# Substitutions in a nanobody designed against HypA

The target was the hydrogenase maturation factor HypA from unclassified Quinella.

Target sequence: MHEVTLAENILSIALETAEKNHAAKVFKVGLTLGELAGVEVEALTLAFDVLKEDTPAKDAELVIKRVPISATCNKCGKTFQLERYNFFCPNCDGVLILQSGRELLVDFVDCD

Starting nanobody, numbered sequentially rather than by an antibody scheme: EVQLQESGGGLVQAGGSLRLSCAASGSTYSIDWAGWYRQAPGKQREVVAVIDDGDRTNYVDSVKGRFTISRDNAKNTVYLQMNSLKPEDTAVYYCNVDFPFRLGPSEWGKGTLVTVSS

Backbone model:
């Protein structure tokens, strides 16, 4: 399952961050998740909850911020919110450049 | 970690051709979306050509009919065939590729310089 591998990587980042800051525990891990990333949130959260056992992150909450699909036309300059991404401007014959929606980032690690 | 290596740039006379390559490494997934971008001295980086996971393509007007983007997912490589080159095509060319489930921010490579002389 791709969500298990992703959860392993997120947890690794959180634990490395805590170690570098000499923290004993992780309380929150903030994740920015774009609508195009293709991640099942429930599966990711379940995997993270299982994997965090027996680690300094055992009590940590995974805090997820969802980001909509946004793209800007290179020709007319208009920005559109989209249900799905494509490269064709609905206003003109320009190229849509994705501005947001594919993010998959650990934003912060709250540790002490 | 995904790493990008652009190549194939060089000096060419106006009317000539070059083929750029962008090899991506560090992912177990095939390329999802890809694009070529360019930045001339003192200018902002601009889109040149894009290709999606269904091989649909779009181009900026200034290169339509002259440039062709393609990809080879078996090699995780994206190409830009540039024909009928003009001096205004002179720029550093960058690729950008996307993979499913890639954790972390997108990064640009070093690019490859294309110089078109009159």
């Amino acid at each position: 399952m791709h969500e298990v591998t992703l959860a392993e990587n997120i947890l690794s980042i959180a634990l490395e961050t805590a170690e570098k800051n000499h923290a004993a525990k992780v309380f929150k891990v903030g994740l920015t998740l774009g609508e195009l990333a293709g991640v099942e949130v429930e599966a990711l959260t379940l995997a993270f909850d299982v994997l965090k056992e027996d680690t300094p992150a055992k009590d940590a909450e995974l805090v997820i911020k969802r980001v909509p699909i946004s793209a800007t036309c290179n020709k007319c300059g208009k920005t559109f919110q989209l249900e799905r991404y494509n490269f064709f401007c609905p206003n003109c014959d320009g190229v849509l450049i994705l501005q947001s929606g594919r993010e998959l980032l650990v934003d912060f690690v709250d540790c002490d | 970690e995904v790493q990008l290596q652009e190549s194939g740039g060089g000096l060419v006379q106006a009317g000539g051709s070059l083929r750029l390559s962008c090899a991506a490494s560090g992912s177990t997934y095939s390329i999802d979306w890809a694009g070529w971008y360019r930045q001339a001295p003192g200018k902002q980086r601009e889109v040149v050509a894009v290709i999606d996971d269904g091989d649909r393509t779009n181009y900026v007007d200034s290169v339509k009919g002259r440039f062709t983007i393609s990809r080879d997912n078996a090699k995780n490589t994206v190409y830009l065939q540039m024909n009928s080159l003009k001096p205004e095509d002179t720029a550093v060319y960058y690729c950008n590729v996307d993979f499913p489930f890639r954790l972390g921010p997108s990064e640009w490579g070093k690019g490859t310089l294309v110089t078109v002389s009159s």

All structures and outcomes here were predicted computationally, and none was tested by experiment.

Mutant 1. F101H and R102Y altered the binder's CDR3, where F101 had rested against target H2, G38 and V39, and R102 had grazed target L104. Binding was predicted to be severely impaired. No reliable complex emerged, so new contacts could not be read. The smaller, more polar histidine may have filled the phenylalanine's site poorly.

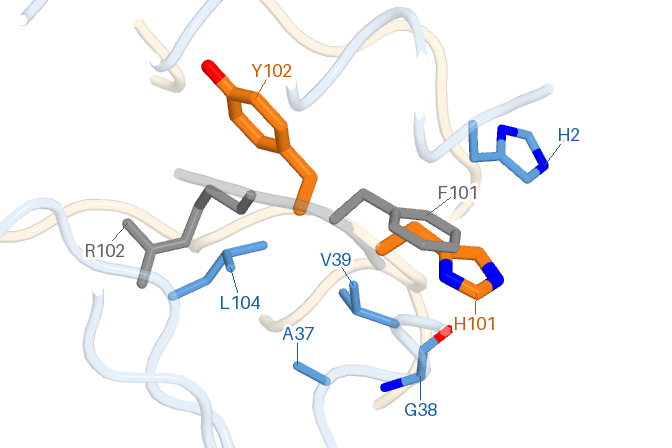
F101H and R102Y overlaid on the earlier pose near target H2, G38, V39 and L104, with old side chains gray, new ones orange and target residues blue. In every panel, a dashed line is a polar contact in that particular model; the description keeps to bonds found in a majority of the models.

Mutant 2. The binder received Y29D, N58K, F101Y and L103I. Y29 had hydrogen-bonded to target H2 and N58 to the backbone of target F87, while F101 lay against target V39 and L103 against the helix bearing target L6. The modelled interaction became much weaker, with no dependable pose. Disturbing several contact patches at once may have been too much.

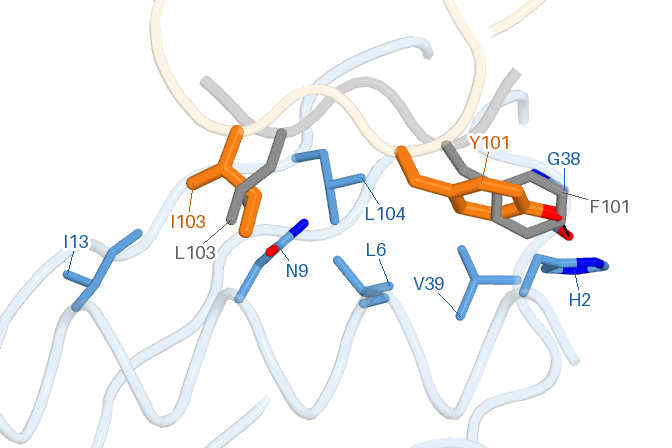
L103I and F101Y beside target H2, L6, N9, V39 and L104.

Mutant 3. L103I was paired with S106D. Binder L103 had contacted target L6, N9, I10, I13, L104 and L105, whereas S106 had no steady partner. Predicted binding was about unchanged, and the starting sequence remained the working design. I103 kept only target L6, N9 and L104, and binder P105 lost its packing on target L105. Meanwhile, target R102 gained a salt bridge from D106 and a hydrogen bond from the binder's V97 backbone, so gains and losses plausibly cancelled.

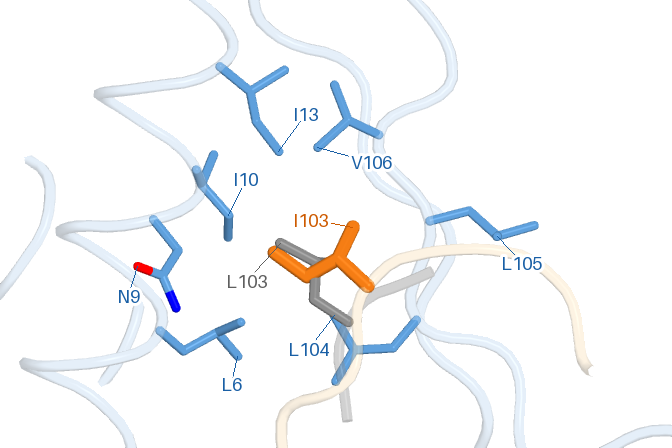
L103I among target L6, N9, I10, I13, L104 and L105.

Mutant 4. R56S, F101Y, R102G and L103V came together. The two binder arginines had made little contact, but F101 and L103 had packed around target V39 and L6, respectively. The set was predicted to impair binding greatly, and the nanobody could not be placed confidently. Valine's shorter reach and glycine's flexibility could both have unsettled CDR3.

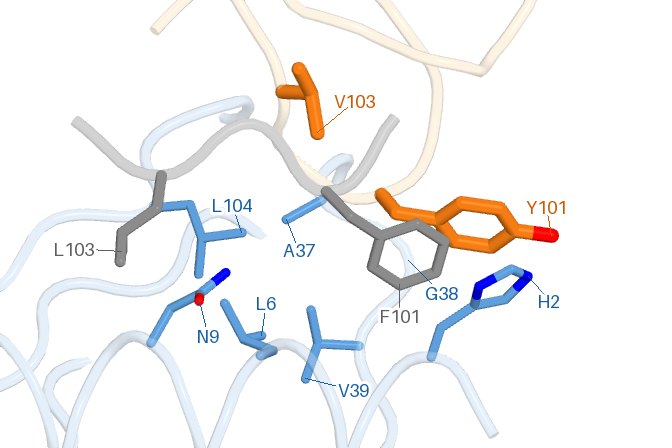
F101Y and L103V overlaid on the earlier pose near target H2, L6, V39 and L104.

Mutant 5. The substitutions were T28D, Y29D, D32E and R102G. Binder Y29 had engaged target H2, and D32 had formed a salt bridge with target R102; T28 and the binder's own R102 had touched little. The modelled interaction weakened sharply, leaving no trustworthy contacts. Losing an aromatic ring while crowding negative charge into CDR1 was a possible cause.

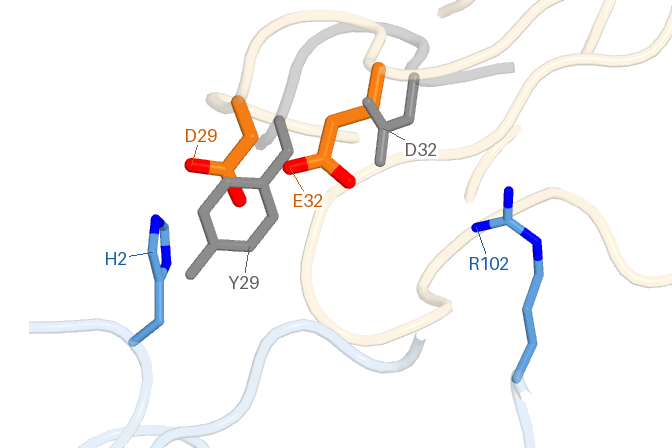
Y29D and D32E with target H2 and R102.

Mutant 6. This mutant combined Y29L, I51W, R56F and D98Q. Binder Y29 had hydrogen-bonded to target H2, I51 had brushed target F87, R56 had lacked a steady partner, and D98 had paired with target R102. Predicted binding fell steeply, and the pose was uncertain. Leucine's missing hydroxyl, glutamine's lack of charge or tryptophan's bulk might each have contributed.

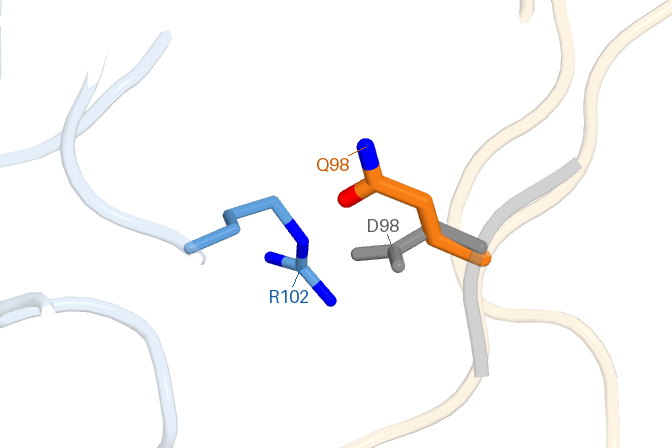
D98Q overlaid on the earlier pose beside target R102.

Mutant 7. W33Y and R102T replaced a binder tryptophan that had lain against target L36, Y85, L98 and R102, and an arginine that had grazed target L104. The pair was predicted to improve binding, and this became the working design. Y33 retained target Y85 and R102, T102 still only grazed target L104, and binder L103 lost target I13 and L105. These contacts did not explain the gain, although removing positive charge from a loop near target R102 may have helped.

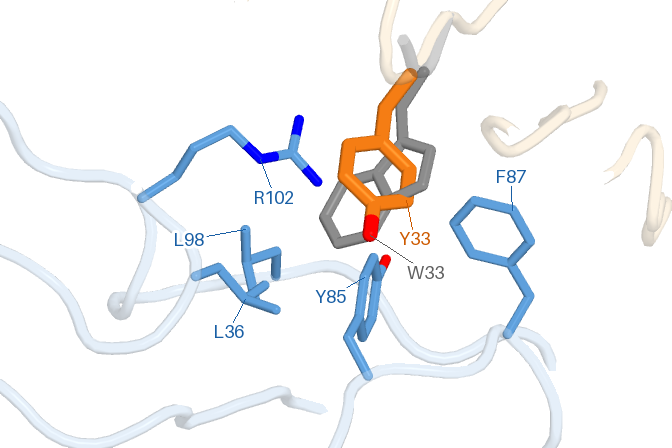
W33Y among target L36, Y85, F87, L98 and R102.

Mutant 8. T28N and F101Y accompanied the reversions Y33W and T102R. Binder Y33 had contacted target Y85 and R102, and F101 target H2, G38 and V39, while both threonines were peripheral. The modelled interaction got far weaker, without a credible pose. Undoing the previous gain probably contributed, but the other substitutions could also have mattered.

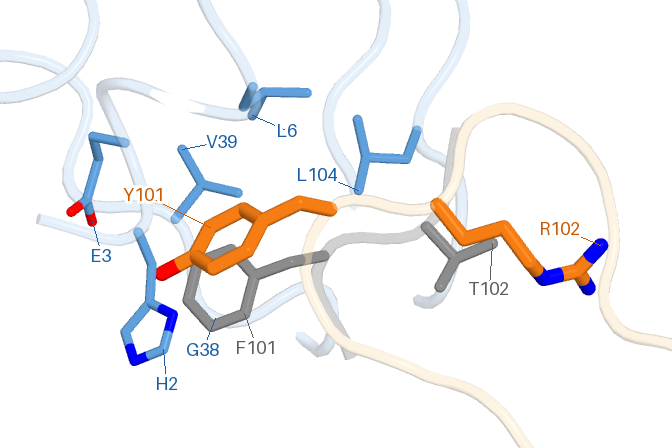
F101Y and T102R near target H2, G38, V39 and L104.

Mutant 9. D52E and L103Y enlarged two binder residues: D52 had sat against target F87, and L103 against target L6, N9, I10 and L104. A large loss of binding was predicted, and no reliable arrangement was found. Tyrosine may have been too bulky and polar for the leucine's site, or glutamate too long beside target F87.

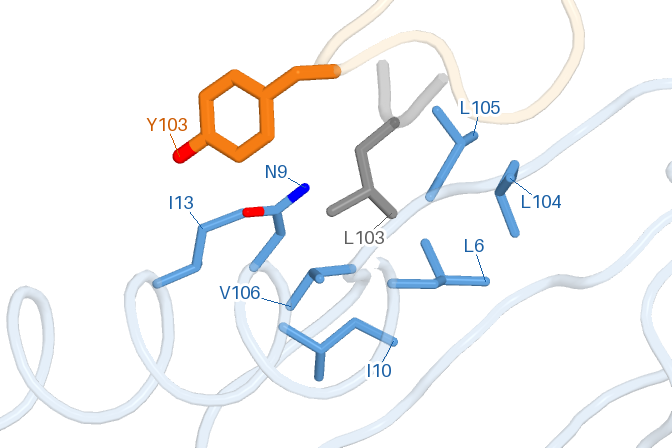
L103Y overlaid on the earlier pose among target L6, N9, I10 and L104.

Mutant 10. The binder took D52S, D98G, F101M and P105S. The old residues had touched target F87, R102, the patch around V39 and, faintly, L105, respectively. Binding was predicted to suffer badly, with the complex left unresolved. Adding a glycine and removing a proline may have loosened CDR3 just as it lost a salt bridge and an aromatic ring.

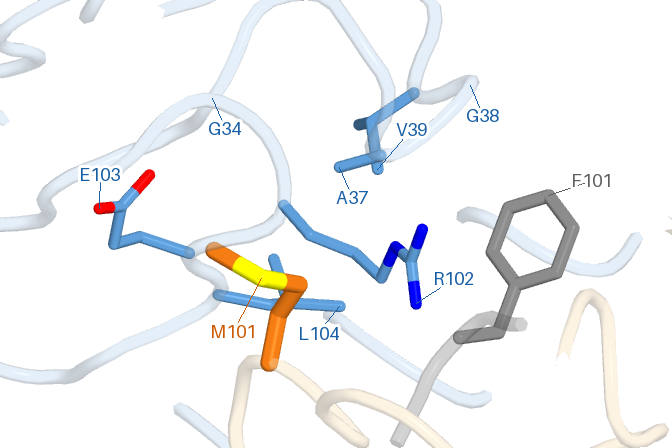
F101M overlaid on the earlier pose near target G38, V39, R102 and L104.

Mutant 11. V50T, D52S, Y59F and G104Y were tried together. Binder V50 and D52 had leaned on target F87, Y59 had skimmed target V95, and G104 had shared a backbone hydrogen bond with target L104. The modelled interaction was much weaker and its geometry uncertain. Glycine permits close backbone approaches, so a tyrosine might have obstructed pairing with the target strand.

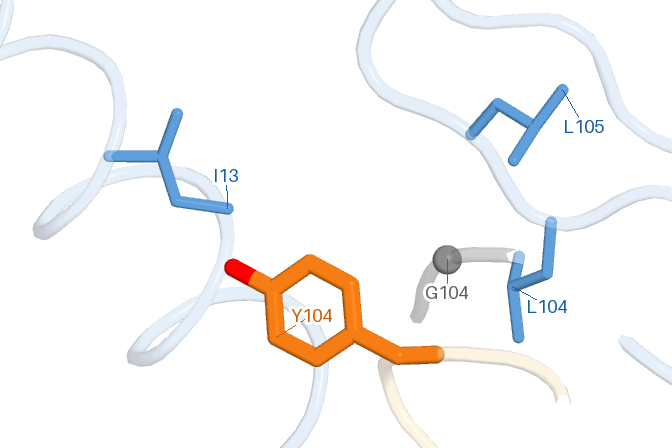
G104Y overlaid on the earlier pose beside target I13, L104 and L105.

Mutant 12. I51V and L103I altered binder residues that had lightly touched target F87 and packed on target L6, N9, I10 and L104, respectively. They were predicted to impair binding severely, and no convincing pose remained. L103I had been tolerated alongside S106D in mutant 3, so that missing salt bridge, I51V or the changed background could have made the difference.

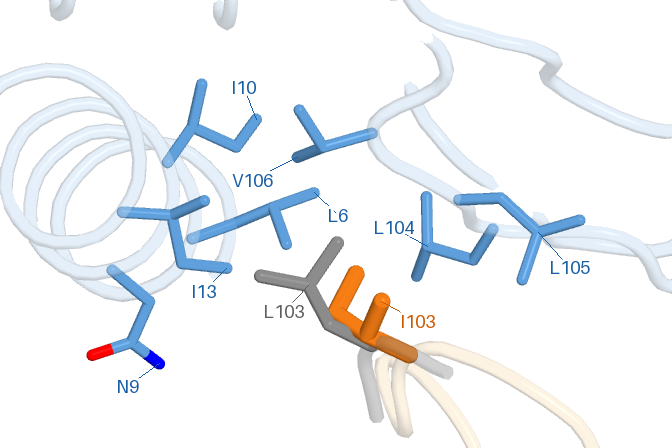
L103I overlaid on the earlier pose among target L6, N9, I10 and L104.

Mutant 13. The substitutions were R56I, D98S, F101Y and S106D. Binder R56 had brushed target F87, D98 had salt-bridged target R102, F101 had contacted target H2, G38 and V39, and S106 had lacked a steady partner. The modelled interaction got stronger, and all four entered the working design. I56 packed on target F88, and Y101 hydrogen-bonded to the backbone of target G38 while keeping H2 and V39. S98 still touched target R102, whose salt bridge now came from D106. The gain plausibly reflected added packing and hydrogen bonding with the charge pairing preserved, though no substitution was tested alone.

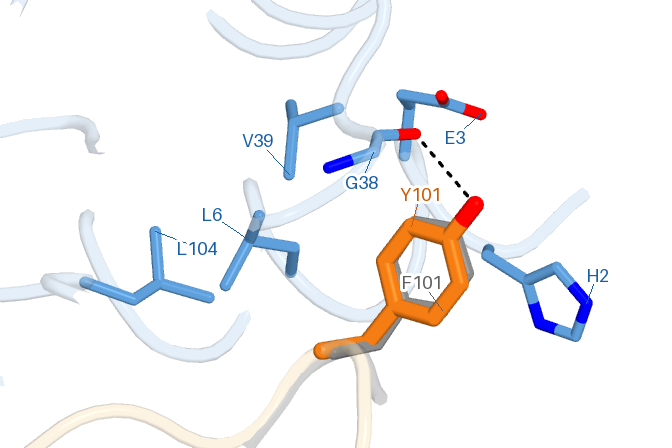
F101Y with target H2, G38 and V39.

Mutant 14. D52T, S98D, L103I and D106N changed the binder residues meeting target F87 (D52), target R102 (S98 and D106) and the helix around target L6 (L103). Predicted binding dropped greatly, and new contacts could not be assigned. Neutral asparagine could not form a salt bridge, and restoring D98 apparently failed to offset the combined changes.

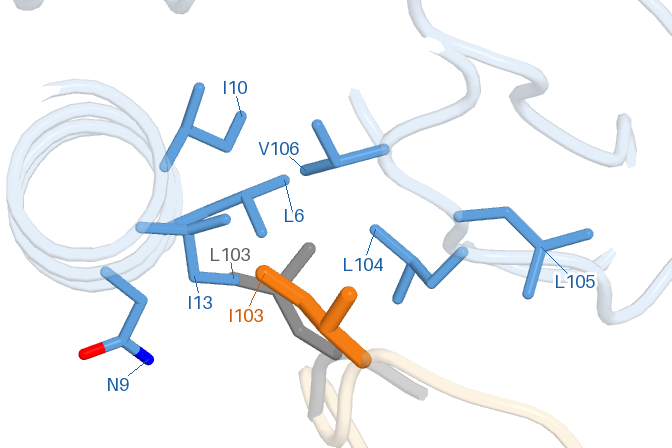
L103I near target L6, N9, I10 and L104.

Mutant 15. I51L and D52I changed neighbours in the binder's CDR2, where I51 had only just reached target F87 and D52 had packed against it. The modelled interaction weakened drastically, with no secure placement. Although isoleucine might seem a natural partner for phenylalanine, the aspartate may have been supporting the loop's shape, and I51L could also have disturbed it.

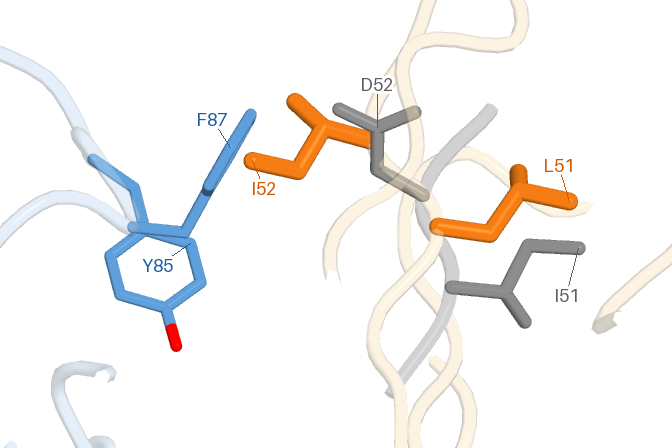
D52I and I51L beside target Y85 and F87.

Mutant 16. Y101F and T102R restored two starting residues. Binder Y101 had packed on target H2 and V39 and hydrogen-bonded to target G38, while T102 had skimmed target L104. The pair was predicted to impair binding heavily, and no dependable complex formed. Loss of the hydroxyl, return of the positive charge, or both were plausible causes.

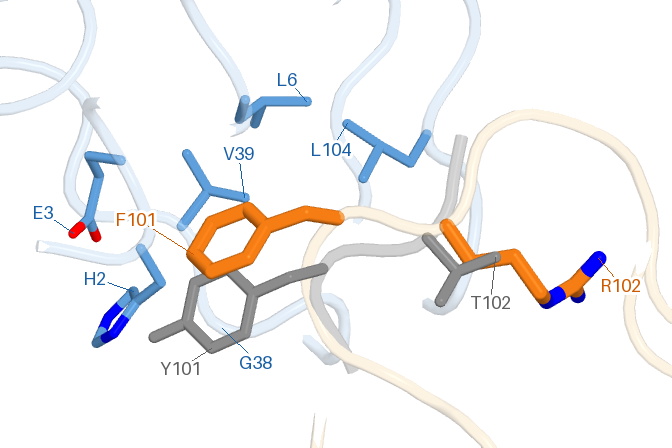
Y101F and T102R near target H2, G38, V39 and L104.

Mutant 17. Y59I and L103F replaced a binder tyrosine that had grazed target V95 and the leucine seated against target L6, N9, I10 and L104. The modelled interaction got weaker. F103 contacted target I10, L104, L105 and V106, and I59 had no steady partner. Binder V50 gained packing on target V95, and N58 a hydrogen bond to the backbone of target G94. The shift at position 103 from helix toward strand may have outweighed those additions.

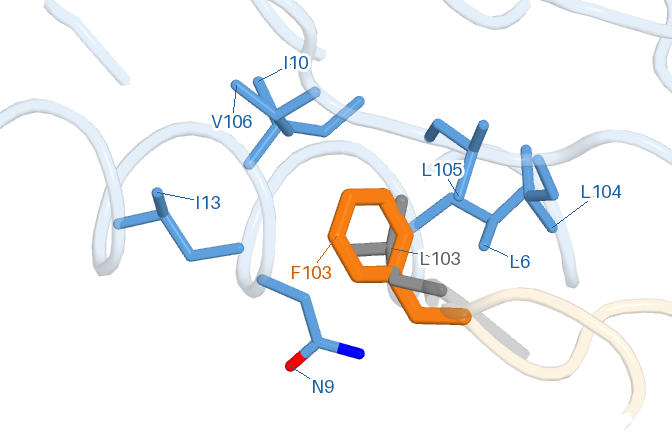
L103F among target L6, N9, I10, L104, L105 and V106.

Mutant 18. I56V, N96W, L103I and D106E were combined. Binder I56 had contacted target F88, and L103 the helix around target L6; N96 had brushed target R102, with which D106 formed a salt bridge. Binding was predicted to be far poorer, and no pose was reliable. Tryptophan and the longer glutamate may have crowded target R102 while the other changes loosened packing.

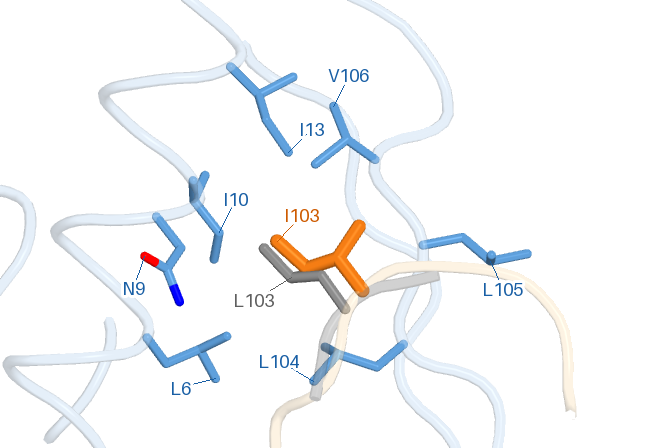
L103I with target L6, N9, I10 and L104.

The best design overall was mutant 13, which carried W33Y, R56I, D98S, F101Y, R102T and S106D. Its predicted binding was far better than that of the starting nanobody, and its interface was modelled with moderate confidence.

Final sequence: EVQLQESGGGLVQAGGSLRLSCAASGSTYSIDYAGWYRQAPGKQREVVAVIDDGDITNYVDSVKGRFTISRDNAKNTVYLQMNSLKPEDTAVYYCNVSFPYTLGPDEWGKGTLVTVSS

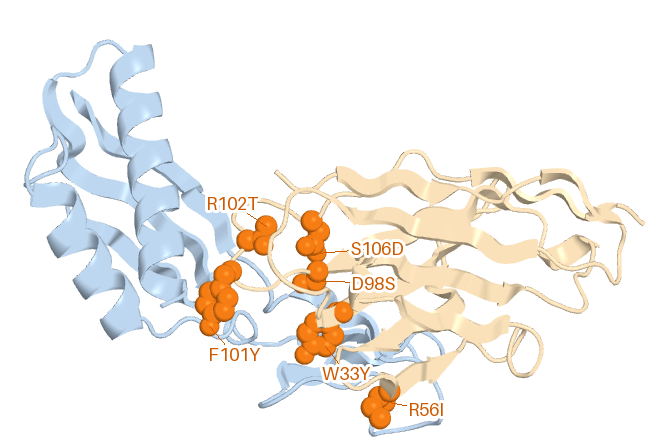
The final complex, with the target pale blue, the binder pale orange and side chains that differ from the start as orange spheres.

For this target, the predictions favored a CDR3 with an aromatic residue at 101, leucine at 103 and glycine at 104. Binder Y101 reached the backbone of target G38, L103 met both the helix around target L6 and the strand at target L104, and G104 paired with that strand. Tyrosine at 101 also appeared in unfavorable combinations, so it was not sufficient alone. Both improved designs had threonine at binder position 102 and kept an acidic partner for target R102, first D98 and then D106 alongside a small S98.

Elsewhere, the favored binder placed aromatic Y29 against target H2, and Y33 against target L36, Y85, F87 and R102. Its hydrophobic V50 and I56, together with D52 and the hydrogen-bonding N58, covered target F87 and F88. In the framework, V47 packed on target N74, V95 and I97, and D61 paired with target K75, though neither was varied.

The predictions disfavored every combination that replaced binder Y29, I51, D52 or G104, and no mutant with a β-branched or aromatic residue at 103 improved on the working design. Because substitutions always came in groups, these were warnings about positions to treat cautiously rather than proof against any single change.